# Fitting an antibody to an ArsR-type helix-turn-helix protein

The site on this target, an HTH arsR-type domain-containing protein, mixes small hydrophobic side chains with arginines and other polar groups across helices, strands and a loop. A binder has to cover the nonpolar surface while supplying partners for the polar groups it takes out of water. Here the binder is an antibody Fv. Every verdict on binding comes from a prediction of the interface, and the structures too are computed rather than measured.

Target sequence: MVPLYQAKTELFRALGNPVRIRVLELLYDSPKPVHRLLAEIPIEGSRLSQQLGILRGAGLVTARRDGNTVEYALSTGEVAELMATARRILAHLATGQEELLAELRVERAS

Starting Fv: VH: QVQLVQSGAEVKKPGASVKVSCKGSGYTFTDHYLHWVRQAPGQRLEWIGEIDPKNGKTKYNQKFKGRVTLTVDISASTAYMELSSLRSEDTAVYYCAREELLFIIFTIAIWGQGTLVTVSS VL: DVVMTQSPLSLPVTPGEPASISCRSSQSLVNLDGRNLLNWYLQKPGQSPQLLIYGASNRASGVPDRFSGSGSGTDFTLKISRVEAEDVGVYYCMQLDHDPFTFGQGTKVEIK

Structure prediction before any mutation:
């Protein structure tokens, strides 16, 4: 049995790539066909295929046939929540930086 | 292991119908489209149609539309192809085959053993 | 229907030598999804077809690396770098980009 902290590590490794993050962001609000992903992420289809394979192997996305195309979706709502939480963390960090810069300006003016 | 096992050979007269079965095992039956393909003696392979077992949605080669019906029995993990108004040129080996979703594409990868249907008077 | 044309239709080979099979489609197979939905199959004597190459250039699981596929648009090639006795049979290309899906005529590979 794999310890939970090792499983978490592998999950975060699957997230630690800008293409894979961009894919998850594009899938945040709805499933998308592959051509929509390629339109927004200008990389070769073979590279996108590799990244989708990593995400699917990590259980973060699912694929299904839709007409003559392949469609991807987030596997669970928890993946969407994780992406939203990451956005809130970054917003909080940015707010802290703005407050520090505002304090530095006050010190300089006085 | 993934297998597709088809029903046995059939001999039919012109004007009759045939129903070929294809039982899937070793995988979740509703997760993969199934395709039907035939091969007449000395001829190229010919795609007949496909079915999504999850909802029964079908797509047919127009050459066969009106004569072919694809169905599934999910509880038996079995797909069926029925071809009506048989003619001698329908003599062929009929295959079922399972679709694979491979990242950005799909393909037809795992094939049943084939079912010979002979139409003769 | 998209017509798939293979060349040659018969290919006698000497074991250990390379072999090459051409497949041409009457319409382009490249589409907006970046796919070349072109497969290659081998049908050994008395057997069902088996997938060798999918997406024009990707080897299926378990297929030896002596098999390679290339091409895009309308012109596709299957190459066998060193033919072995077990490679005999009929090779088919298949397009899955346009409805209905269609196959080439087949190329019979046999040991001379």
């Amino acid at each position: 049995m794999v310890p939970l902290y090792q499983a978490k590590t592998e999950l975060f490794r699957a997230l630690g790539n800008p293409v894979r993050i961009r894919v998850l962001e594009l899938l945040y609000d709805s499933p998308k066909p592959v051509h929509r992903l390629l339109a927004e992420i200008p990389i070769e289809g073979s590279r996108l295929s590799q990244q989708l394979g990593i995400l699917r192997g990590a259980g973060l996305v699912t694929a299904r046939r839709d007409g003559n195309t392949v469609e991807y979706a987030l596997s669970t709502g928890e993946v969407a929540e994780l992406m939203a939480t990451a956005r809130r963390i970054l917003a909080h960090l940015a707010t802290g930086q703005e407050e520090l810069l505002a304090e530095l300006r006050v010190e300089r003016a006085s | 292991q993934v297998q597709l096992v088809q029903s046995g050979a059939e001999v039919k007269k012109p004007g009759a119908s045939v129903k070929v079965s294809c039982k899937g095992s070793g995988y979740t039956f509703t997760d993969h489209y199934l395709h039907w393909v035939r091969q007449a003696p000395g001829q190229r392979l010919e795609w007949i149609g496909e079915i999504d077992p999850k909802n029964g949605k079908t797509k047919y080669n127009q050459k066969f539309k009106g004569r072919v019906t694809l169905t599934v029995d999910i509880s038996a993990s079995t797909a069926y192809m029925e071809l009506s108004s048989l003619r001698s040129e329908d003599t062929a080996v009929y295959y079922c085959a399972r679709e694979e979703l491979l990242f950005i594409i799909f393909t037809i990868a795992i094939w049943g053993q084939g079912t010979l249907v002979t139409v003769s008077s | 229907d998209v017509v798939m044309t293979q060349s040659p239709l018969s290919l006698p080979v000497t074991p250990g030598e390379p072999a090459s099979i051409s497949c041409r489609s009457s319409q382009s197979l490249v589409n907006l999804d970046g796919r070349n939905l072109l497969n290659w199959y081998l049908q050994k004597p008395g057997q069902s077809p088996q997938l060798l190459i999918y997406g024009a250039s990707n080897r299926a699981s378990g297929v030896p690396d002596r098999f390679s596929g290339s091409g895009s648009g309308t012109d596709f090639t299957l190459k066998i770098s060193r033919v072995e006795a077990e490679d005999v049979g009929v090779y088919y290309c298949m397009q899955l980009d346009h409805d209905p899906f269609t196959f080439g005529q087949g190329t019979k590979v046999e040991i001379k």

Numbering runs sequentially along each chain. Binder residues carry VH or VL, and residues without either belong to the target. Each variant is made from and compared with the parent, the best design so far.

## CDR-H3 and CDR-L1 at the helices

The first variant, VH I104L/VL R35F, is predicted to be strongly beneficial. In CDR-H3, VH Leu104 lies against the target's Val34, Gly45 and Ser49, as the isoleucine does. In CDR-L1, VL Arg35 has no steady partner, whereas the phenylalanine reaches Val34.

The pose also shifts: VH Phe103 gains Gly45 and Ser46, VH Leu101 leaves Ala63 and Arg64 for Arg56, and VH Lys59 loses its hydrogen bond to Asn68. Better burial of Val34 may contribute, but neither change can be credited alone. This variant becomes the parent.

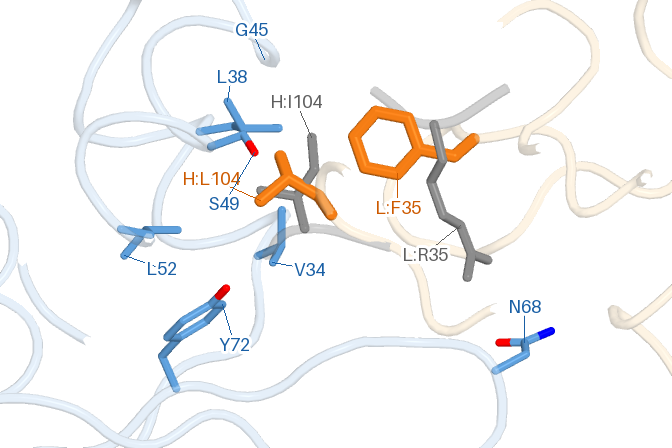
VH I104L/VL R35F, with old side chains gray, new ones orange and target residues, including Val34, Gly45 and Ser49, blue. Dashes in these pictures mark polar contacts in a single prediction; the text goes by what most predictions agree on, which may be fewer bonds.

VL D33V is predicted to be strongly deleterious. The parent's aspartate, in CDR-L1, touches Val34 and Thr69 and hydrogen-bonds to both the backbone and side chain of His35. Valine's side chain cannot form such bonds, a likely cause, although the variant has no reliable pose to inspect.

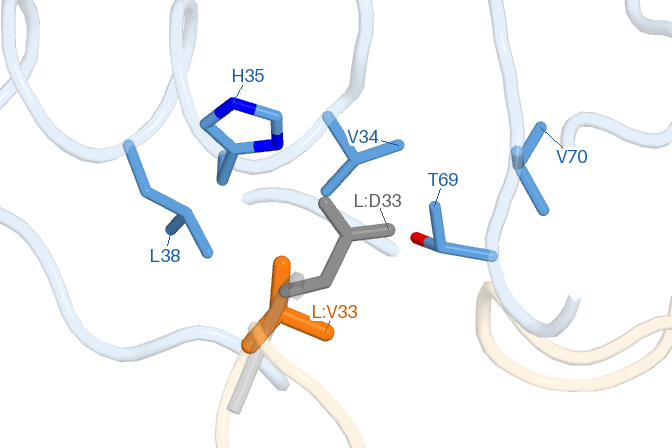
VL D33V beside target Val34, His35 and Thr69.

The prediction for VH E50I/VL D33W is also strongly deleterious. It removes two carboxylates: one in CDR-H2 that forms a salt bridge with Arg65, and the one that holds His35. The complex cannot be modelled with confidence, and the two losses cannot be weighed separately.

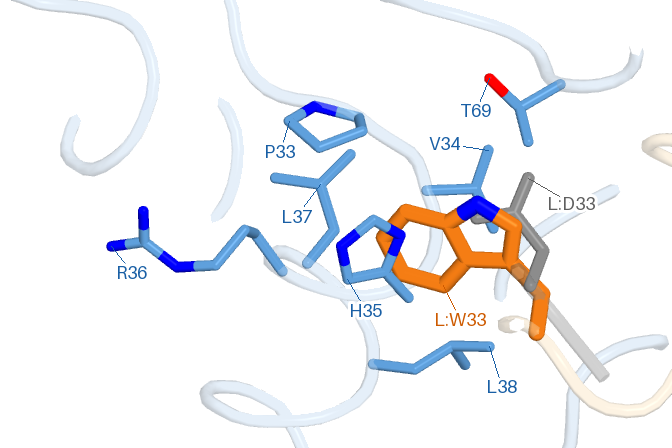
VL D33W laid onto the parent's pose, near target Val34, His35 and Leu38.

## The strands and the rim of the site

Within CDR-H3, VH L101I/F106L is predicted to be strongly deleterious. VH residue 101 trades Arg56 for Ala63 and Arg64, while VH residue 106 trades Arg64 for Asn68. Between them, VH Phe103 loses Gly45, Ser46 and a backbone hydrogen bond to Ser49. Even conservative changes seem able to reseat this loop.

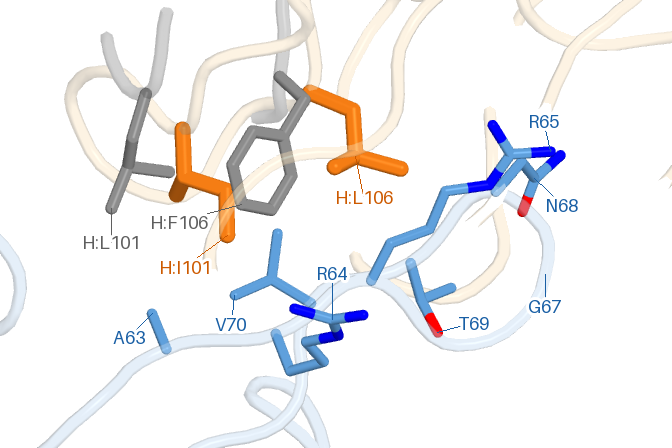
VH L101I/F106L with target Ala63, Arg64, Arg65 and Val70.

VL L32T comes out neutral in the prediction, so the parent stays. Leucine rests against His35, while the smaller threonine only grazes His35, Asn68 and Thr69, and VL Asn31 picks up contact with Asn68. The leucine's packing appears dispensable.

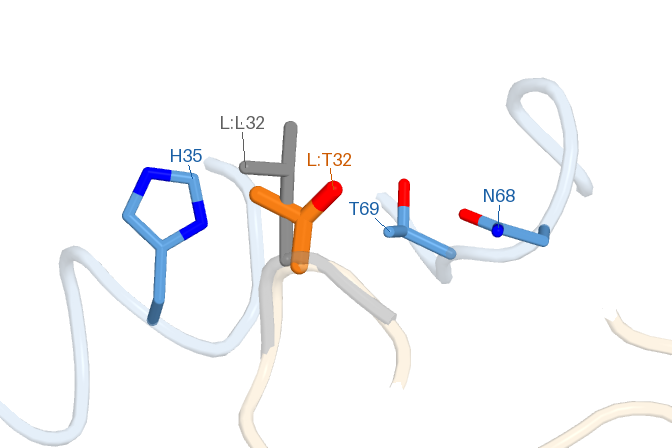
VL L32T near target His35, Asn68 and Thr69.

## Along CDR-H3

Together, VH E99M/L104Y are predicted to be strongly deleterious. VH Met99 still touches Arg65 but lacks the charge for glutamate's salt bridge. VH Tyr104 keeps Ser49 and loses Val34 and Gly45, suggesting that its ring fits poorly where leucine sits. Either change could account for the result.

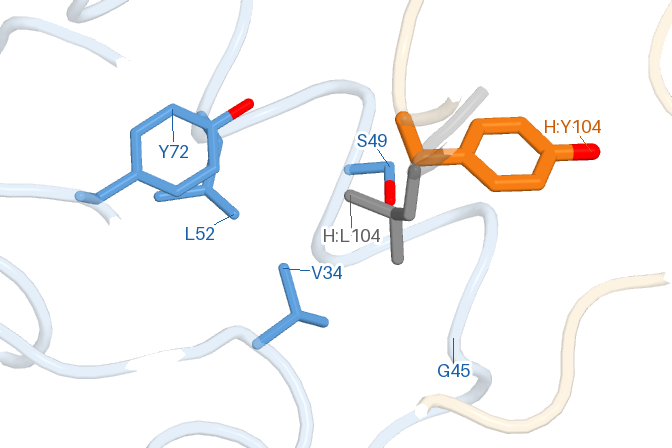
VH L104Y among target Val34, Gly45 and Ser49.

VH F103P is predicted to be beneficial. Phenylalanine spreads over Gly45, Ser46 and Ser49, with a backbone hydrogen bond to Ser49. Proline packs only against Ser49, and the backbone bond goes to Tyr72. Nearby, VH Leu101 moves from Arg56 to Ala63 and Arg64, and VH Phe106 exchanges Arg64 and Val70 for Asn68.

Proline's ring restricts the backbone, so it may hold the loop in a suitable shape while adding little bulk. The change is carried forward into the new parent.

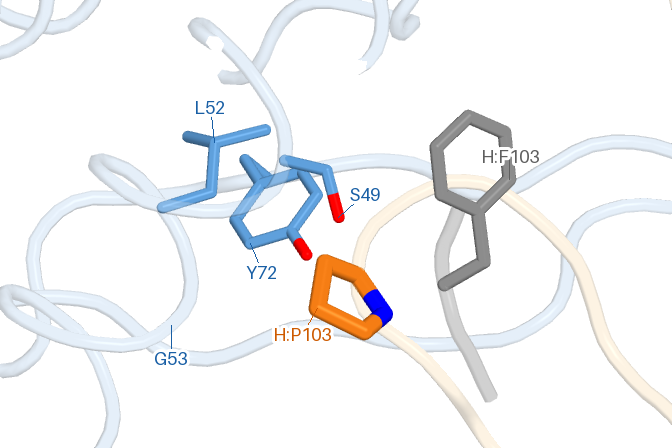
VH F103P, with the old binder laid onto the new pose, near target Ser49 and Tyr72.

On this parent, VH F106L alone is predicted to be strongly deleterious. Leucine touches Arg65 and Asn68 just as phenylalanine does, and VL even gains contacts with Val70 and Leu38, so the contacts do not explain the result. Possibly a flat ring lies better against these planar polar groups than a branched chain can.

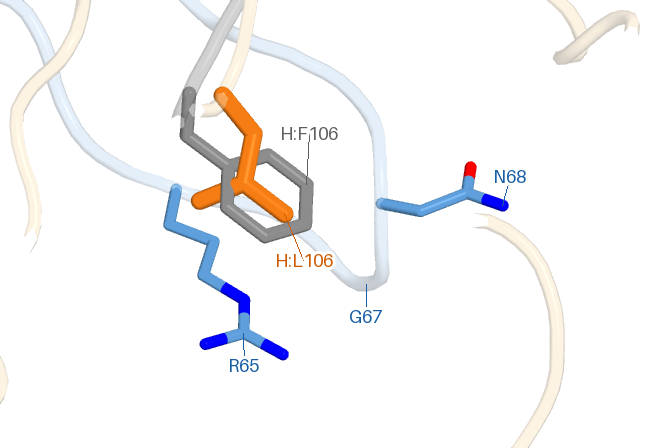
VH F106L beside target Arg65, Gly67 and Asn68.

## The VL loops at His35 and Asn68

VL D33E has a deleterious predicted effect. Glutamate keeps the charge and the bond to the His35 backbone, but loses the bond to its side chain and touches Leu38 in place of Thr69. VL Asn31, VL Leu37 and VL Asp97 each lose an interaction with Asn68, although VH Lys59 gains one. The extra methylene probably displaces VL from that target loop.

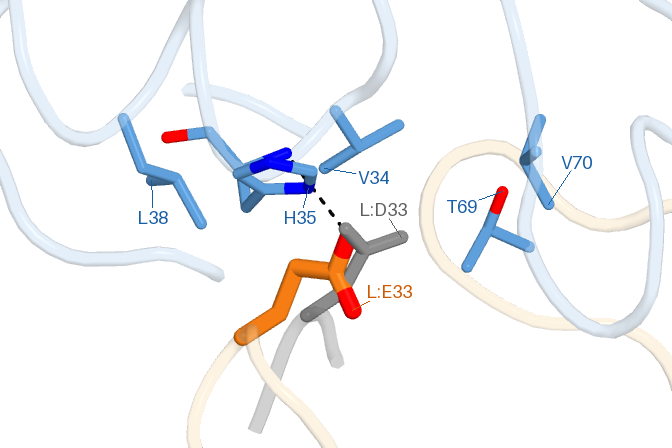
VL D33E with target Val34, His35, Leu38 and Thr69.

In CDR-L3, VL D97N is predicted to be neutral and is not kept. Asparagine preserves both the backbone and side-chain hydrogen bonds with Asn68, which suggests that the charge here is unnecessary.

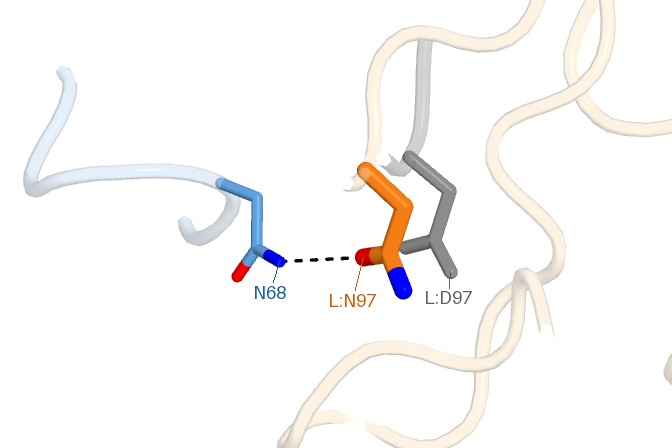
VL D97N next to target Asn68.

For VL L32Y/D33F, the prediction is strongly deleterious. VL Tyr32 packs against His35, which the leucine only brushes in this parent. VL Phe33 covers Val34, His35 and Leu38 but gives up aspartate's hydrogen bonds, and the contacts around Asn68 rearrange as they do with glutamate. Aromatic packing apparently cannot replace those polar bonds, though the two changes are not separated.

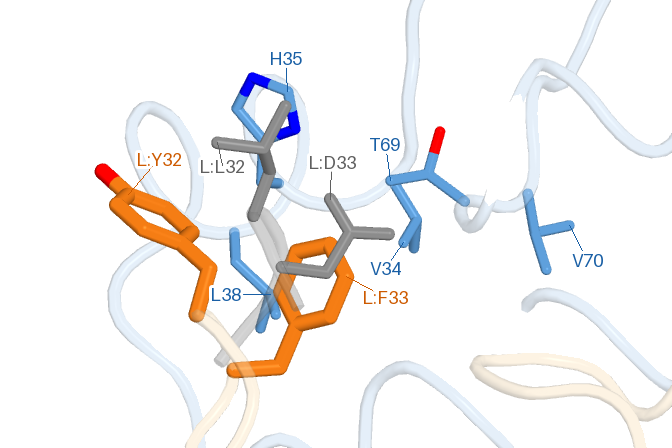
VL L32Y/D33F near target Val34, His35 and Leu38.

## The VH loops across helix and strand

VH P103I is predicted to be strongly deleterious. Isoleucine keeps Ser49 and the backbone bond to Tyr72 and adds Leu52 and Gly53, while VH Leu102 gains a backbone bond to Arg56. However, VH Leu104 loses Gly45. Proline's restraint and compact shape may be worth more than the added contacts.

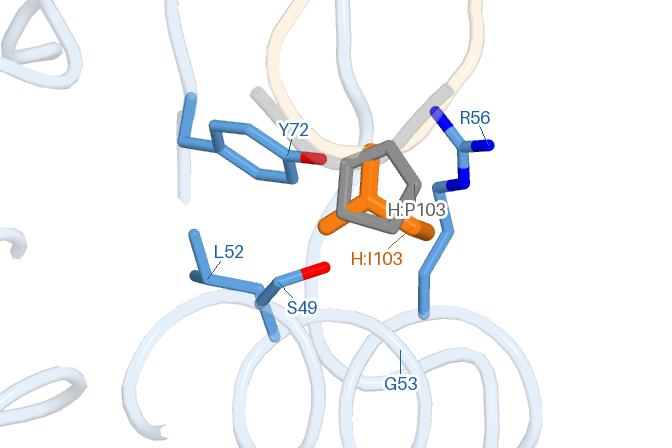
VH P103I among target Ser49, Leu52, Gly53 and Tyr72.

A deleterious effect is predicted for VH F106Q. Glutamine stays against Arg65 but loses Asn68. As with leucine, a nonaromatic side chain seems a poor substitute for the broad face of the ring.

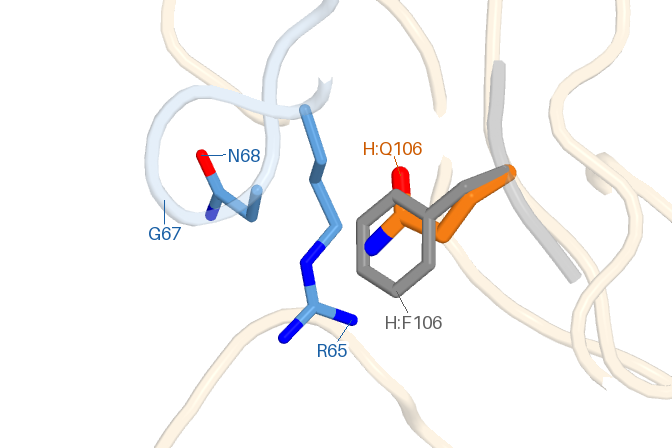
VH F106Q beside target Arg65, Gly67 and Asn68.

The change VH L104K is predicted to be strongly deleterious. Lysine retains Val34, Gly45 and Ser49 and adds a hydrogen bond to the Gly45 backbone. That bond probably does not repay the cost of stripping water from a charged group on a surface with no acidic partner.

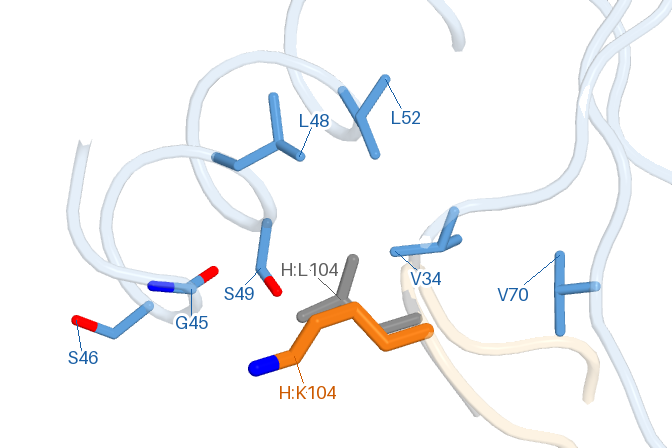
VH L104K with target Val34, Gly45, Leu48 and Ser49.

VH Y33W/L101V is neutral by prediction, leaving the parent in place. In CDR-H1, tryptophan takes over tyrosine's packing against Arg65. VH Val101 keeps Ala63, Arg64 and Val70 and adds a backbone bond to Arg56. Both changes may be tolerated, or their effects may cancel.

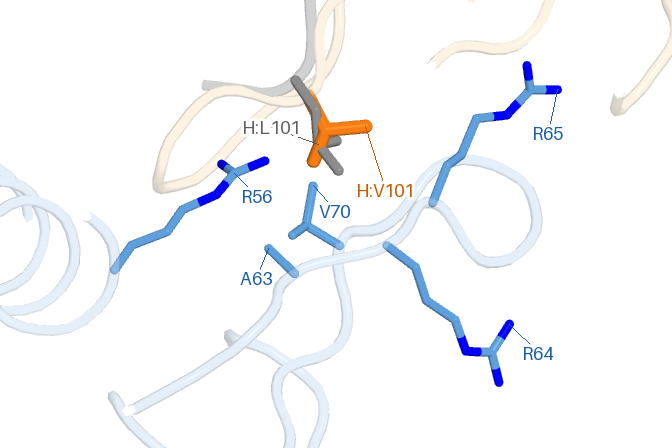
VH L101V near target Arg56, Ala63, Arg64 and Val70.

VH P103G/VL D97N is predicted to be deleterious. Glycine loses proline's packing, and its backbone bond goes to Ser49 instead of Tyr72. VH Leu101 and VH Phe106 return to their contacts in the previous parent. VL Asn97 still bonds to Asn68 and is predicted to be neutral alone, so glycine is the likely cause, perhaps through its flexibility.

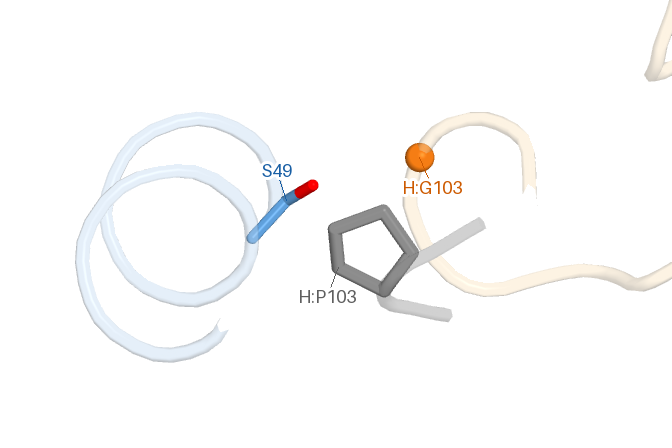
VH P103G, with the old binder laid onto the new pose, beside target Ser49.

## The whole interface

The best design carries VH F103P/I104L and VL R35F. It is predicted to be far better than the start, and its interface is modelled with moderate confidence.

Final Fv: VH: QVQLVQSGAEVKKPGASVKVSCKGSGYTFTDHYLHWVRQAPGQRLEWIGEIDPKNGKTKYNQKFKGRVTLTVDISASTAYMELSSLRSEDTAVYYCAREELLPLIFTIAIWGQGTLVTVSS VL: DVVMTQSPLSLPVTPGEPASISCRSSQSLVNLDGFNLLNWYLQKPGQSPQLLIYGASNRASGVPDRFSGSGSGTDFTLKISRVEAEDVGVYYCMQLDHDPFTFGQGTKVEIK

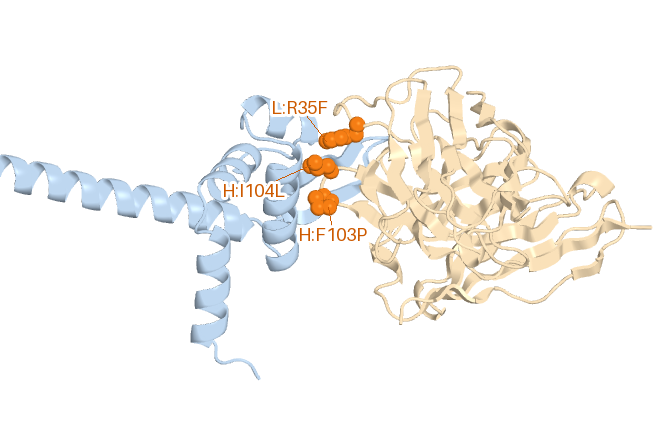
The final complex, with the target pale blue, the binder pale orange and side chains that differ from the start as orange spheres.

At the target's helices, the predictions favor a compact, restrained proline at VH 103, along with leucine at VH 104 and phenylalanine at VL 35, a pair introduced together around Val34. His35 is best served by the short, hydrogen-bonding aspartate at VL 33. At Arg65 and Asn68, they favor phenylalanine at VH 106. The salt bridges from VH Glu50 and VH Glu99 to Arg65 look worth keeping, though neither is tested alone.

There is some freedom at VL 32, and VL 97 accepts an acid or its amide. The predictions disfavor lysine and perhaps tyrosine at VH 104, isoleucine or glycine at VH 103, loss of the ring at VH 106, and longer or nonpolar side chains at VL 33, even when such changes add contacts.